# Designing a minibinder against Aste57867_22758

The target is the Aste57867_22758 protein of *Aphanomyces stellatus*.

Target sequence, possibly a single domain: MLIAFLLVATAVSSAVGQTYCHRCTGGLLSNANDGGDRLQAPTRRMLVDPWTQGSLRYATYQRDDNFVLYSFSTGHRMPVWDAKSWSAWYTDASILRQTGQGQVIMQGDGNLVLVVLDRVVWSTETSMRGVGPYCLTLSMSCHLVILDSDCKTIWSVPSP

Starting binder sequence: GEAEREERVRKLEASAAKLRELIAQHEAKRASGEDPEAQAEDEDGMTIAEVLKTILSRVQSLLREQ

The two are predicted to dock like this:
Amino acid sequence: MLIAFLLVATAVSSAVGQTYCHRCTGGLLSNANDGGDRLQAPTRRMLVDPWTQGSLRYATYQRDDNFVLYSFSTGHRMPVWDAKSWSAWYTDASILRQTGQGQVIMQGDGNLVLVVLDRVVWSTETSMRGVGPYCLTLSMSCHLVILDSDCKTIWSVPSP
Amino acid sequence: GEAEREERVRKLEASAAKLRELIAQHEAKRASGEDPEAQAEDEDGMTIAEVLKTILSRVQSLLREQ
Repeated sequence: MLIAFLLVATAVSSAVGQTYCHRCTGGLLSNANDGGDRLQAPTRRMLVDPWTQGSLRYATYQRDDNFVLYSFSTGHRMPVWDAKSWSAWYTDASILRQTGQGQVIMQGDGNLVLVVLDRVVWSTETSMRGVGPYCLTLSMSCHLVILDSDCKTIWSVPSP
Repeated sequence: GEAEREERVRKLEASAAKLRELIAQHEAKRASGEDPEAQAEDEDGMTIAEVLKTILSRVQSLLREQ
């Protein structure tokens, strides 16, 4: 009696709109349509970590125009990094009346920018690093990171 | 493939369960009145429990996309 063991190869459709790193699920995706590239008050202020890998984390664009990474380790809300993007308002009183109405945009050139009233008030200064497209996401090591299409980290906070 | 999708689903479901537990804990802390952090609102007027509910809503949206 001959027993033929047939390996069934499951045809995995690599239906590849996969231009982003596979770790970009839930992140801000450069060049995404319908606002998938940005945080925009008031409708979407938070980039969330959808995974429970030790602590809950989220980054948020706040009404004070700061961009802050929070962690919920041990059930307390702890800021672990911030952009200090509110500091641009100290010297220009006309801008102060528009706080909380900005956007955080993952751009197709690899730069992450915070824009208020058509002004870039903070950025990661990462234009032309790596190979697009890019995402802003949260890493397993509690860092807010920009990944290029090869999953290379081109920016990470907090800084070492 | 299907194994990777199943693992993503398992991880998202675990996150949702953890978030529901944390929401219940923080709501109980608010109701007791003995935890100033549970009462505190952030720059957007949101308590910790309200932030956690926003995160849960996003996790549930990602689950529907799987």

All structures and binding outcomes described here come from computation, and none has been measured.

## The first helix and the loop

The variant p.Leu22Ala/p.Glu37Leu is predicted to diminish binding sharply. In the starting binder, Leu22 on the first helix only grazes target Leu56, while Glu37 in the loop hydrogen-bonds to target His76 and the backbone of Arg77. A leucine side chain cannot make those bonds, which may matter, but the variant has no reliable modelled position to inspect. The starting sequence remains the working design.

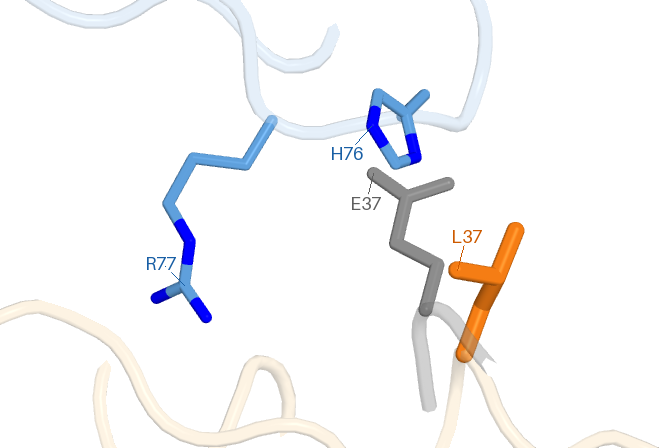
Binder p.Glu37Leu beside target His76 and Arg77, with the old side chain gray, the new one orange and target residues blue. The close-ups each come from a single predicted structure, whose polar contacts are dashed; only those that persist from model to model count as bonds in the text.

With p.Ser15Val/p.Glu37His, predicted affinity is lower. Binder Ser15 hydrogen-bonds to the backbone of target Pro50 and Thr52, using a hydroxyl that valine lacks, and histidine removes the negative charge at position 37. Either change could be responsible, since the calculation cannot place this binder with confidence. Neither is kept.

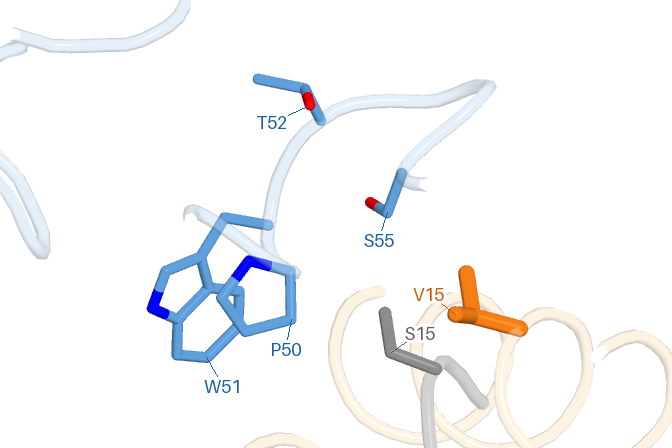
Binder p.Ser15Val near target Pro50, Trp51, Thr52 and Ser55.

## The loop and its flanking helices

The calculation favors p.Asp44Asn/p.Leu52Phe, which becomes the working design. In the binder loop, Asn44 gives up aspartate's salt bridge to target Arg45 but keeps a hydrogen bond to the Arg63 backbone. It adds a bond to Thr60 and another from its own backbone to Arg63. An amide both donates and accepts hydrogen bonds, which may suit this site.

On the second helix, Phe52 retains leucine's contact with target Phe72 and also reaches Leu56. Elsewhere, the backbone of binder Ala40 gains a bond to target Arg77, while binder Ser15 loses its bond to Thr52. The two changes' contributions cannot be separated.

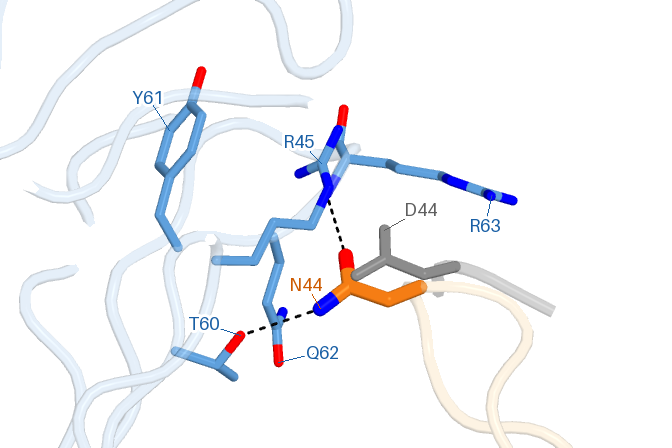
Binder p.Asp44Asn among target Arg45, Thr60, Tyr61, Gln62 and Arg63.

A large predicted loss follows p.Leu22Glu/p.Asn44Leu. Binder Leu22 now rests against target Leu56, whereas glutamate finds no lasting partner. Leu44 lies against target Gln62 without asparagine's bonds to Thr60 and Arg63, and binder Glu37 lets go of target His76. Each site seems to receive the wrong polarity, and the working design stands.

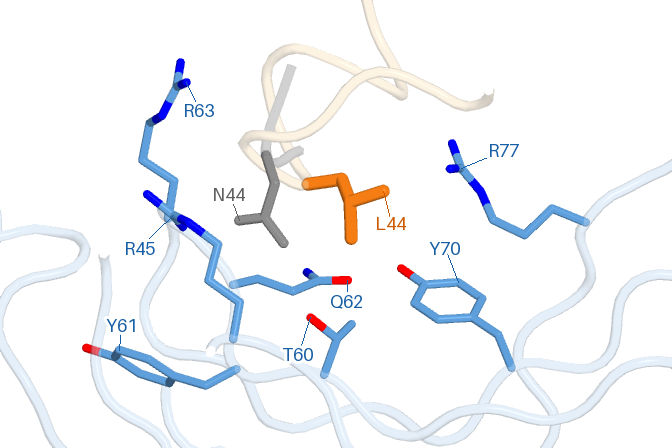
Binder p.Asn44Leu with target Arg45, Thr60, Gln62 and Arg63.

The pair p.Glu37His/p.Asp42Trp is predicted to be very damaging and is dropped. Binder Glu37 hydrogen-bonds to target His76, and Asp42 forms a salt bridge with target Arg77. Removing both acids plausibly spoils the loop's match to this basic patch, although the variant's placement is too uncertain to confirm it.

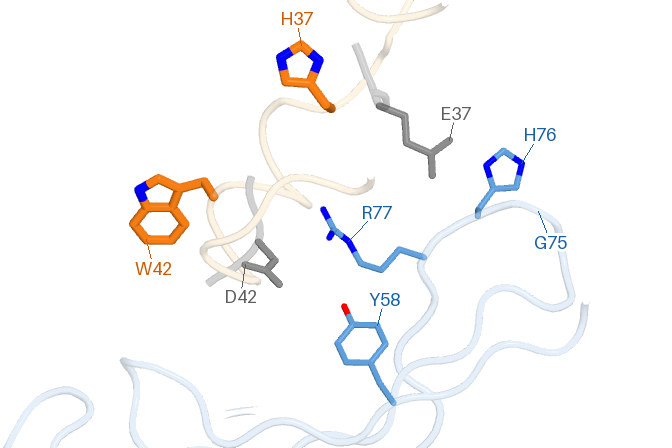
Binder p.Glu37His/p.Asp42Trp, overlaid on the working design's pose, near target Tyr58, His76 and Arg77.

Predicted affinity is much lower for p.Asn44Gln/p.Phe52Leu, so it is set aside. Binder Gln44 still bonds to target Thr60 and reaches the Tyr61 backbone, but loses the bonds to Arg63. Leu52 touches target Phe72 and no longer Leu56. Both the length of the amide and the breadth of the aromatic ring may therefore matter.

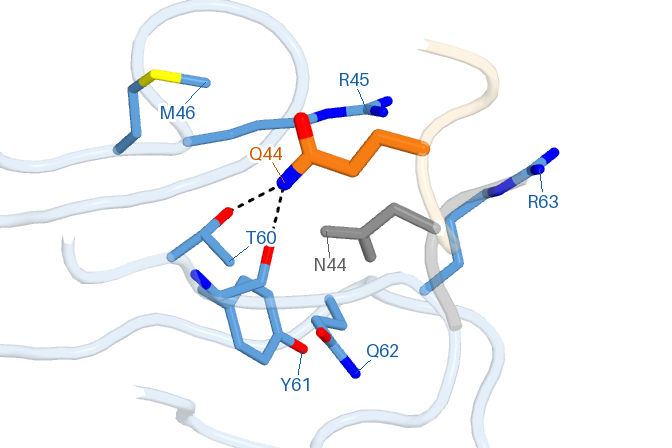
Binder p.Asn44Gln beside target Arg45, Thr60, Tyr61 and Arg63.

The variant p.Asp42Glu/p.Met46Asp is disfavored by the calculation and is not retained. Binder Glu42 keeps the charge but loses the salt bridge to target Arg77, bonding through its backbone to Arg63 instead. Binder Asp46 preserves methionine's contacts, though it sets a charge against the target's own nonpolar Met46. Loop contacts from Glu37 to target His76 and from Ala40 to target Arg77 also vanish, suggesting that charge alone does not hold the loop in place.

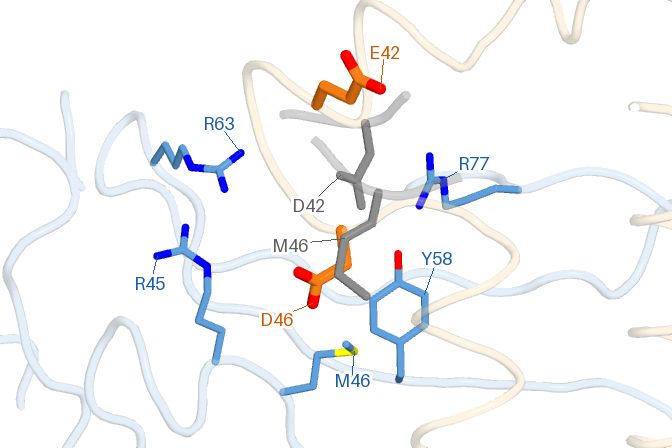
Binder p.Asp42Glu/p.Met46Asp near target Arg45, Met46, Arg63 and Arg77.

For p.Asp42Ser/p.Leu62Asn, the predicted loss is large. Serine cannot form the salt bridge between binder Asp42 and target Arg77. Asparagine puts a polar group where Leu62, late in the second helix, lies against target Gly26 and Pro50. No dependable arrangement emerges to distinguish these explanations, and the variant is discarded.

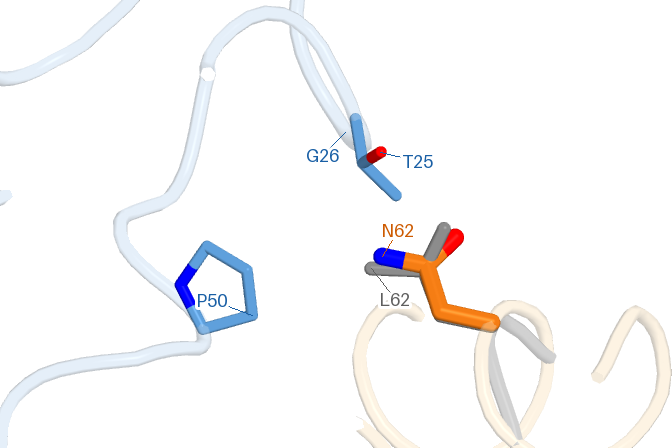
Binder p.Leu62Asn, overlaid on the working design's pose, near target Thr25, Gly26 and Pro50.

## Nonpolar helix contacts and the loop's turn

Introducing p.Leu12Met/p.Val51Gln is predicted to diminish binding greatly. On the first helix, Met12 contacts target Pro50 in place of leucine's partner, Trp51. On the second, Gln51 hydrogen-bonds to target Tyr58 but abandons valine's packing against Tyr58 and Phe72. Binder Glu43 also gains a salt bridge to target Arg77, yet the new polar contacts apparently cannot repay the lost packing. Leu12 and Val51 stay.

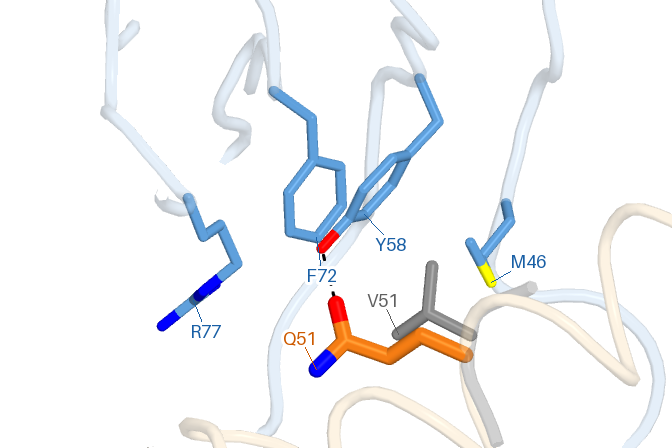
Binder p.Val51Gln among target Met46, Tyr58, Phe72 and Arg77.

The calculation strongly disfavors p.Asn44His/p.Met46Ile, leaving the working design unchanged. Binder Ile46 keeps methionine's contacts and adds one with target Arg45. His44, like leucine before it, lies against target Gln62 without bonding to Thr60 or Arg63. That makes position 44 the likelier cause, although binder Glu43 and Ile48 lose packing too.

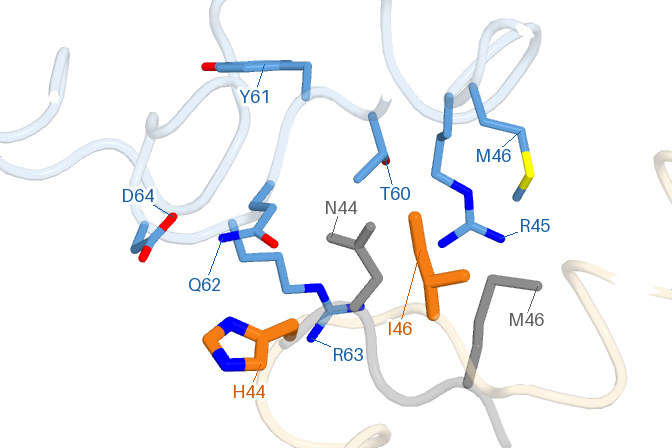
Binder p.Asn44His/p.Met46Ile beside target Arg45, Met46, Thr60, Gln62 and Arg63.

With p.Asn44Leu/p.Val51Thr, predicted affinity is far lower, and neither change is adopted. Leucine again removes the hydrogen-bonding amide at binder position 44. Threonine matches valine's shape but brings a hydroxyl to the site facing target Tyr58 and Phe72. Both are plausible costs, though the modelled complex is too uncertain to show the new contacts.

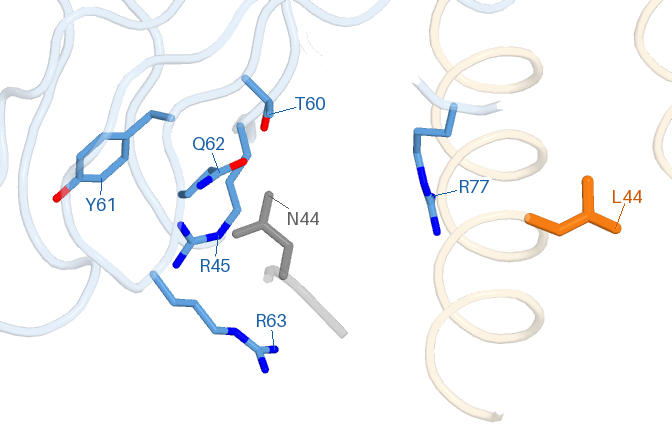
Binder p.Asn44Leu, overlaid on the working design's pose, near target Arg45, Thr60 and Arg63.

The combination p.Leu12Ile/p.Gly45Pro is predicted to be severely damaging and is also left behind. Binder Leu12 lies against target Trp51, and isoleucine branches closer to the backbone. Binder Gly45 only brushes target Arg63, but proline could restrict the loop's shape next to Asn44. Without a trustworthy placement, the cause remains open.

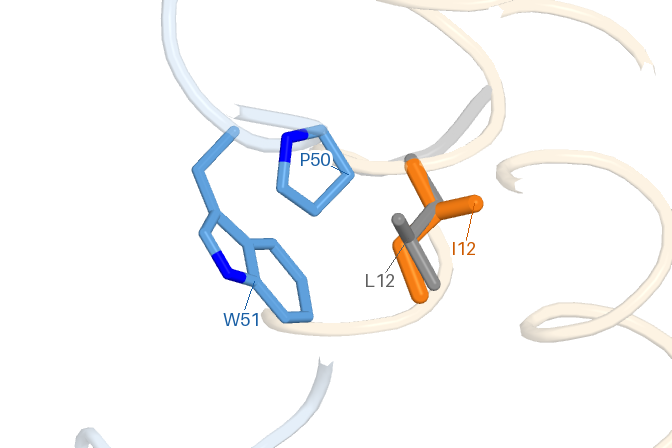
Binder p.Leu12Ile, overlaid on the working design's pose, beside target Pro50 and Trp51.

## The helices and the target's Asp49–Leu56 loop

The variant p.Ser15Arg/p.Lys18Glu is predicted to boost binding and becomes the working design. Binder Ser15 had bonded only to the backbone of target Pro50. Arg15 bonds to the backbone of Asp49, Thr52 and Ser55 while lying against Pro50, Thr52 and Ser55. Its long side chain ends in a group rich in hydrogen-bond donors, well suited to exposed backbone carbonyls.

Binder Lys18 scarcely reached target Gly54, whereas Glu18 bonds to that residue's backbone and rests against Gln53. Either change or both may supply the predicted gain, which comes despite the loss of the bond from binder Asn44's backbone to target Arg63.

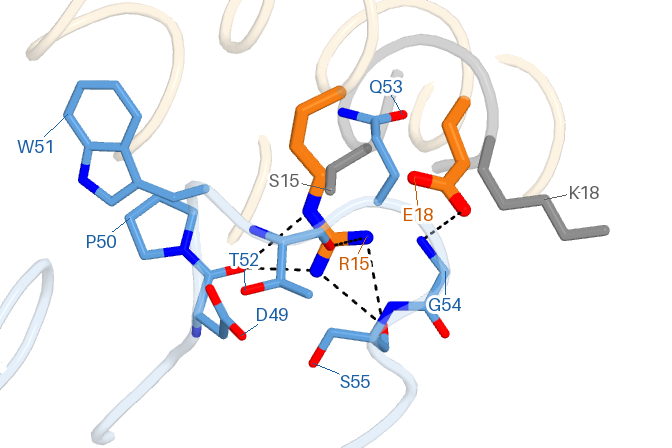
Binder p.Ser15Arg/p.Lys18Glu along the target loop from Asp49 to Ser55.

The pair p.Lys11Arg/p.Glu41Val is predicted to be tolerated, with essentially no change in affinity. Binder Arg11 packs against target Trp51 and bonds to its backbone, where lysine made only a glancing contact. Loop position 41 remains marginal to target Arg77 with either residue. Added contacts need not bring a predicted gain, and the working design keeps Lys11 and Glu41.

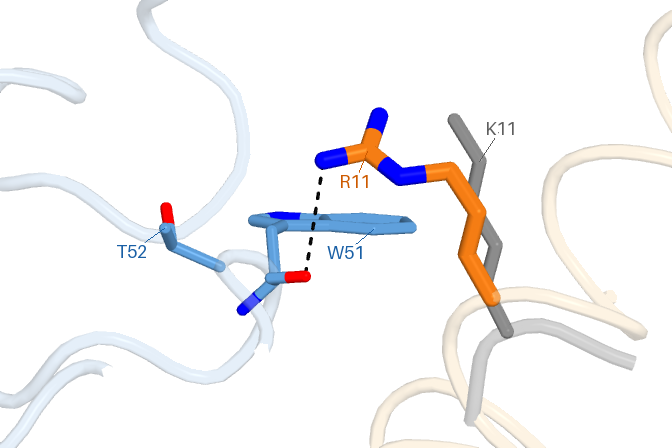
Binder p.Lys11Arg beside target Trp51 and Thr52.

A steep predicted loss accompanies p.Arg15Phe/p.Glu37Ala, which is not carried forward. Binder Phe15 contacts target Pro50 and Leu56 but makes none of arginine's backbone bonds. Ala37 loses glutamate's contact with target His76 and its bond to the Arg77 backbone. Binder Arg58 and Leu62 also lose packing on target Pro50 and Trp51, respectively. Nonpolar replacements appear to serve these polar sites poorly.

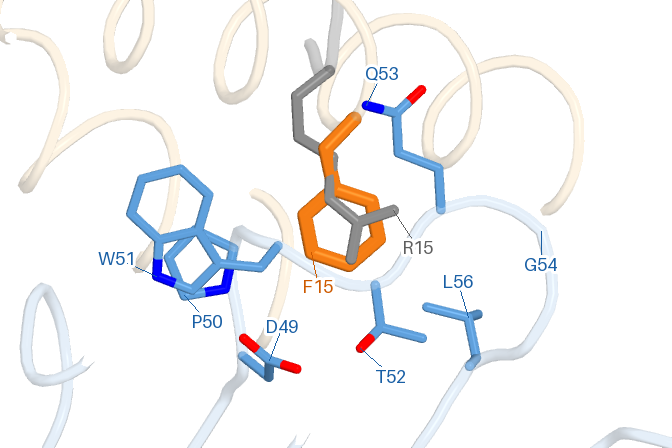
Binder p.Arg15Phe near target Asp49, Pro50, Thr52 and Leu56.

Finally, p.Phe52Tyr/p.Ile55Leu is predicted to diminish binding and is not kept. On the binder's second helix, Tyr52 retains the contacts with target Leu56 and Phe72, and Leu55 keeps Val48 while adding Pro50. These contacts do not explain the result. Binder Arg58 and Leu62 again lose their packing on target Pro50 and Trp51, which may reflect a shift of the helix.

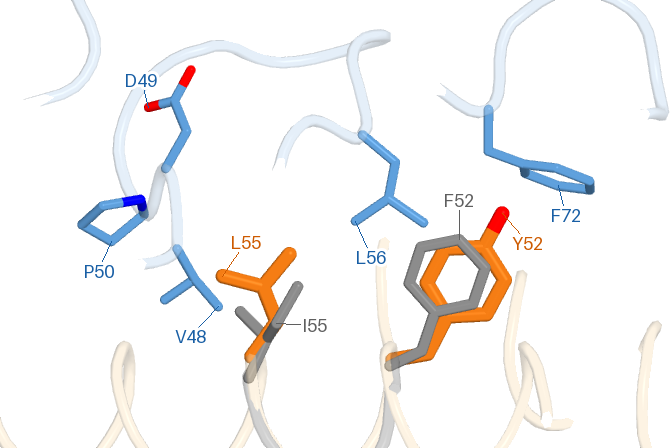
Binder p.Phe52Tyr/p.Ile55Leu with target Val48, Pro50, Leu56 and Phe72.

## What the target wants from a binder

The best design carries p.Ser15Arg/p.Lys18Glu/p.Asp44Asn/p.Leu52Phe. Its predicted affinity is much higher than that of the starting binder, and its interface is modelled with confidence.

Final binder sequence: GEAEREERVRKLEARAAELRELIAQHEAKRASGEDPEAQAEDENGMTIAEVFKTILSRVQSLLREQ

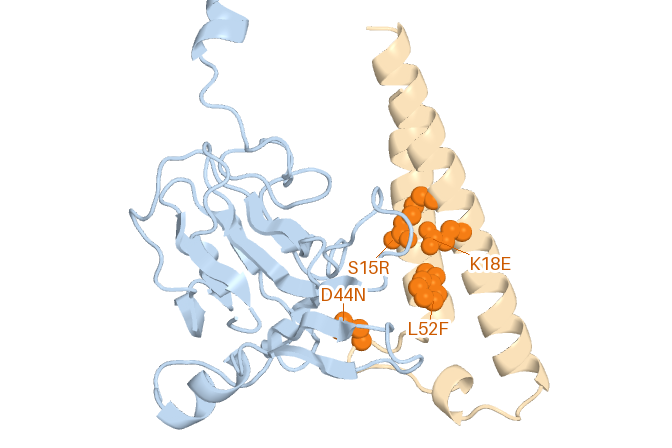
The final complex, with the target pale blue, the binder pale orange and side chains that differ from the start as orange spheres.

Because changes came in pairs, preferences at individual positions are inferences. On the binder's first helix, the predictions favor Arg15 and Glu18 hydrogen-bonding to the backbone of the target's Asp49–Ser55 loop, with Leu12 against Trp51.

In the binder loop, they favor polar side chains of the right length: Glu37 at target His76 and Arg77, Asp42 at Tyr58 and Arg77, and Asn44 at Thr60 and the backbone of Tyr61 and Arg63.

On the second helix, they favor nonpolar packing: Val51 against target Met46, Tyr58 and Phe72, Phe52 against Leu56 and Phe72, Ile55 against Val48, and Leu62 against Pro50 and Trp51.

The predictions argue against nonpolar residues at binder positions 15, 37 and 44, polar ones at 51 and 62, and proline at 45. Even modest lengthening at 42 or 44 appears in disfavored variants, so reach seems to matter alongside charge and polarity.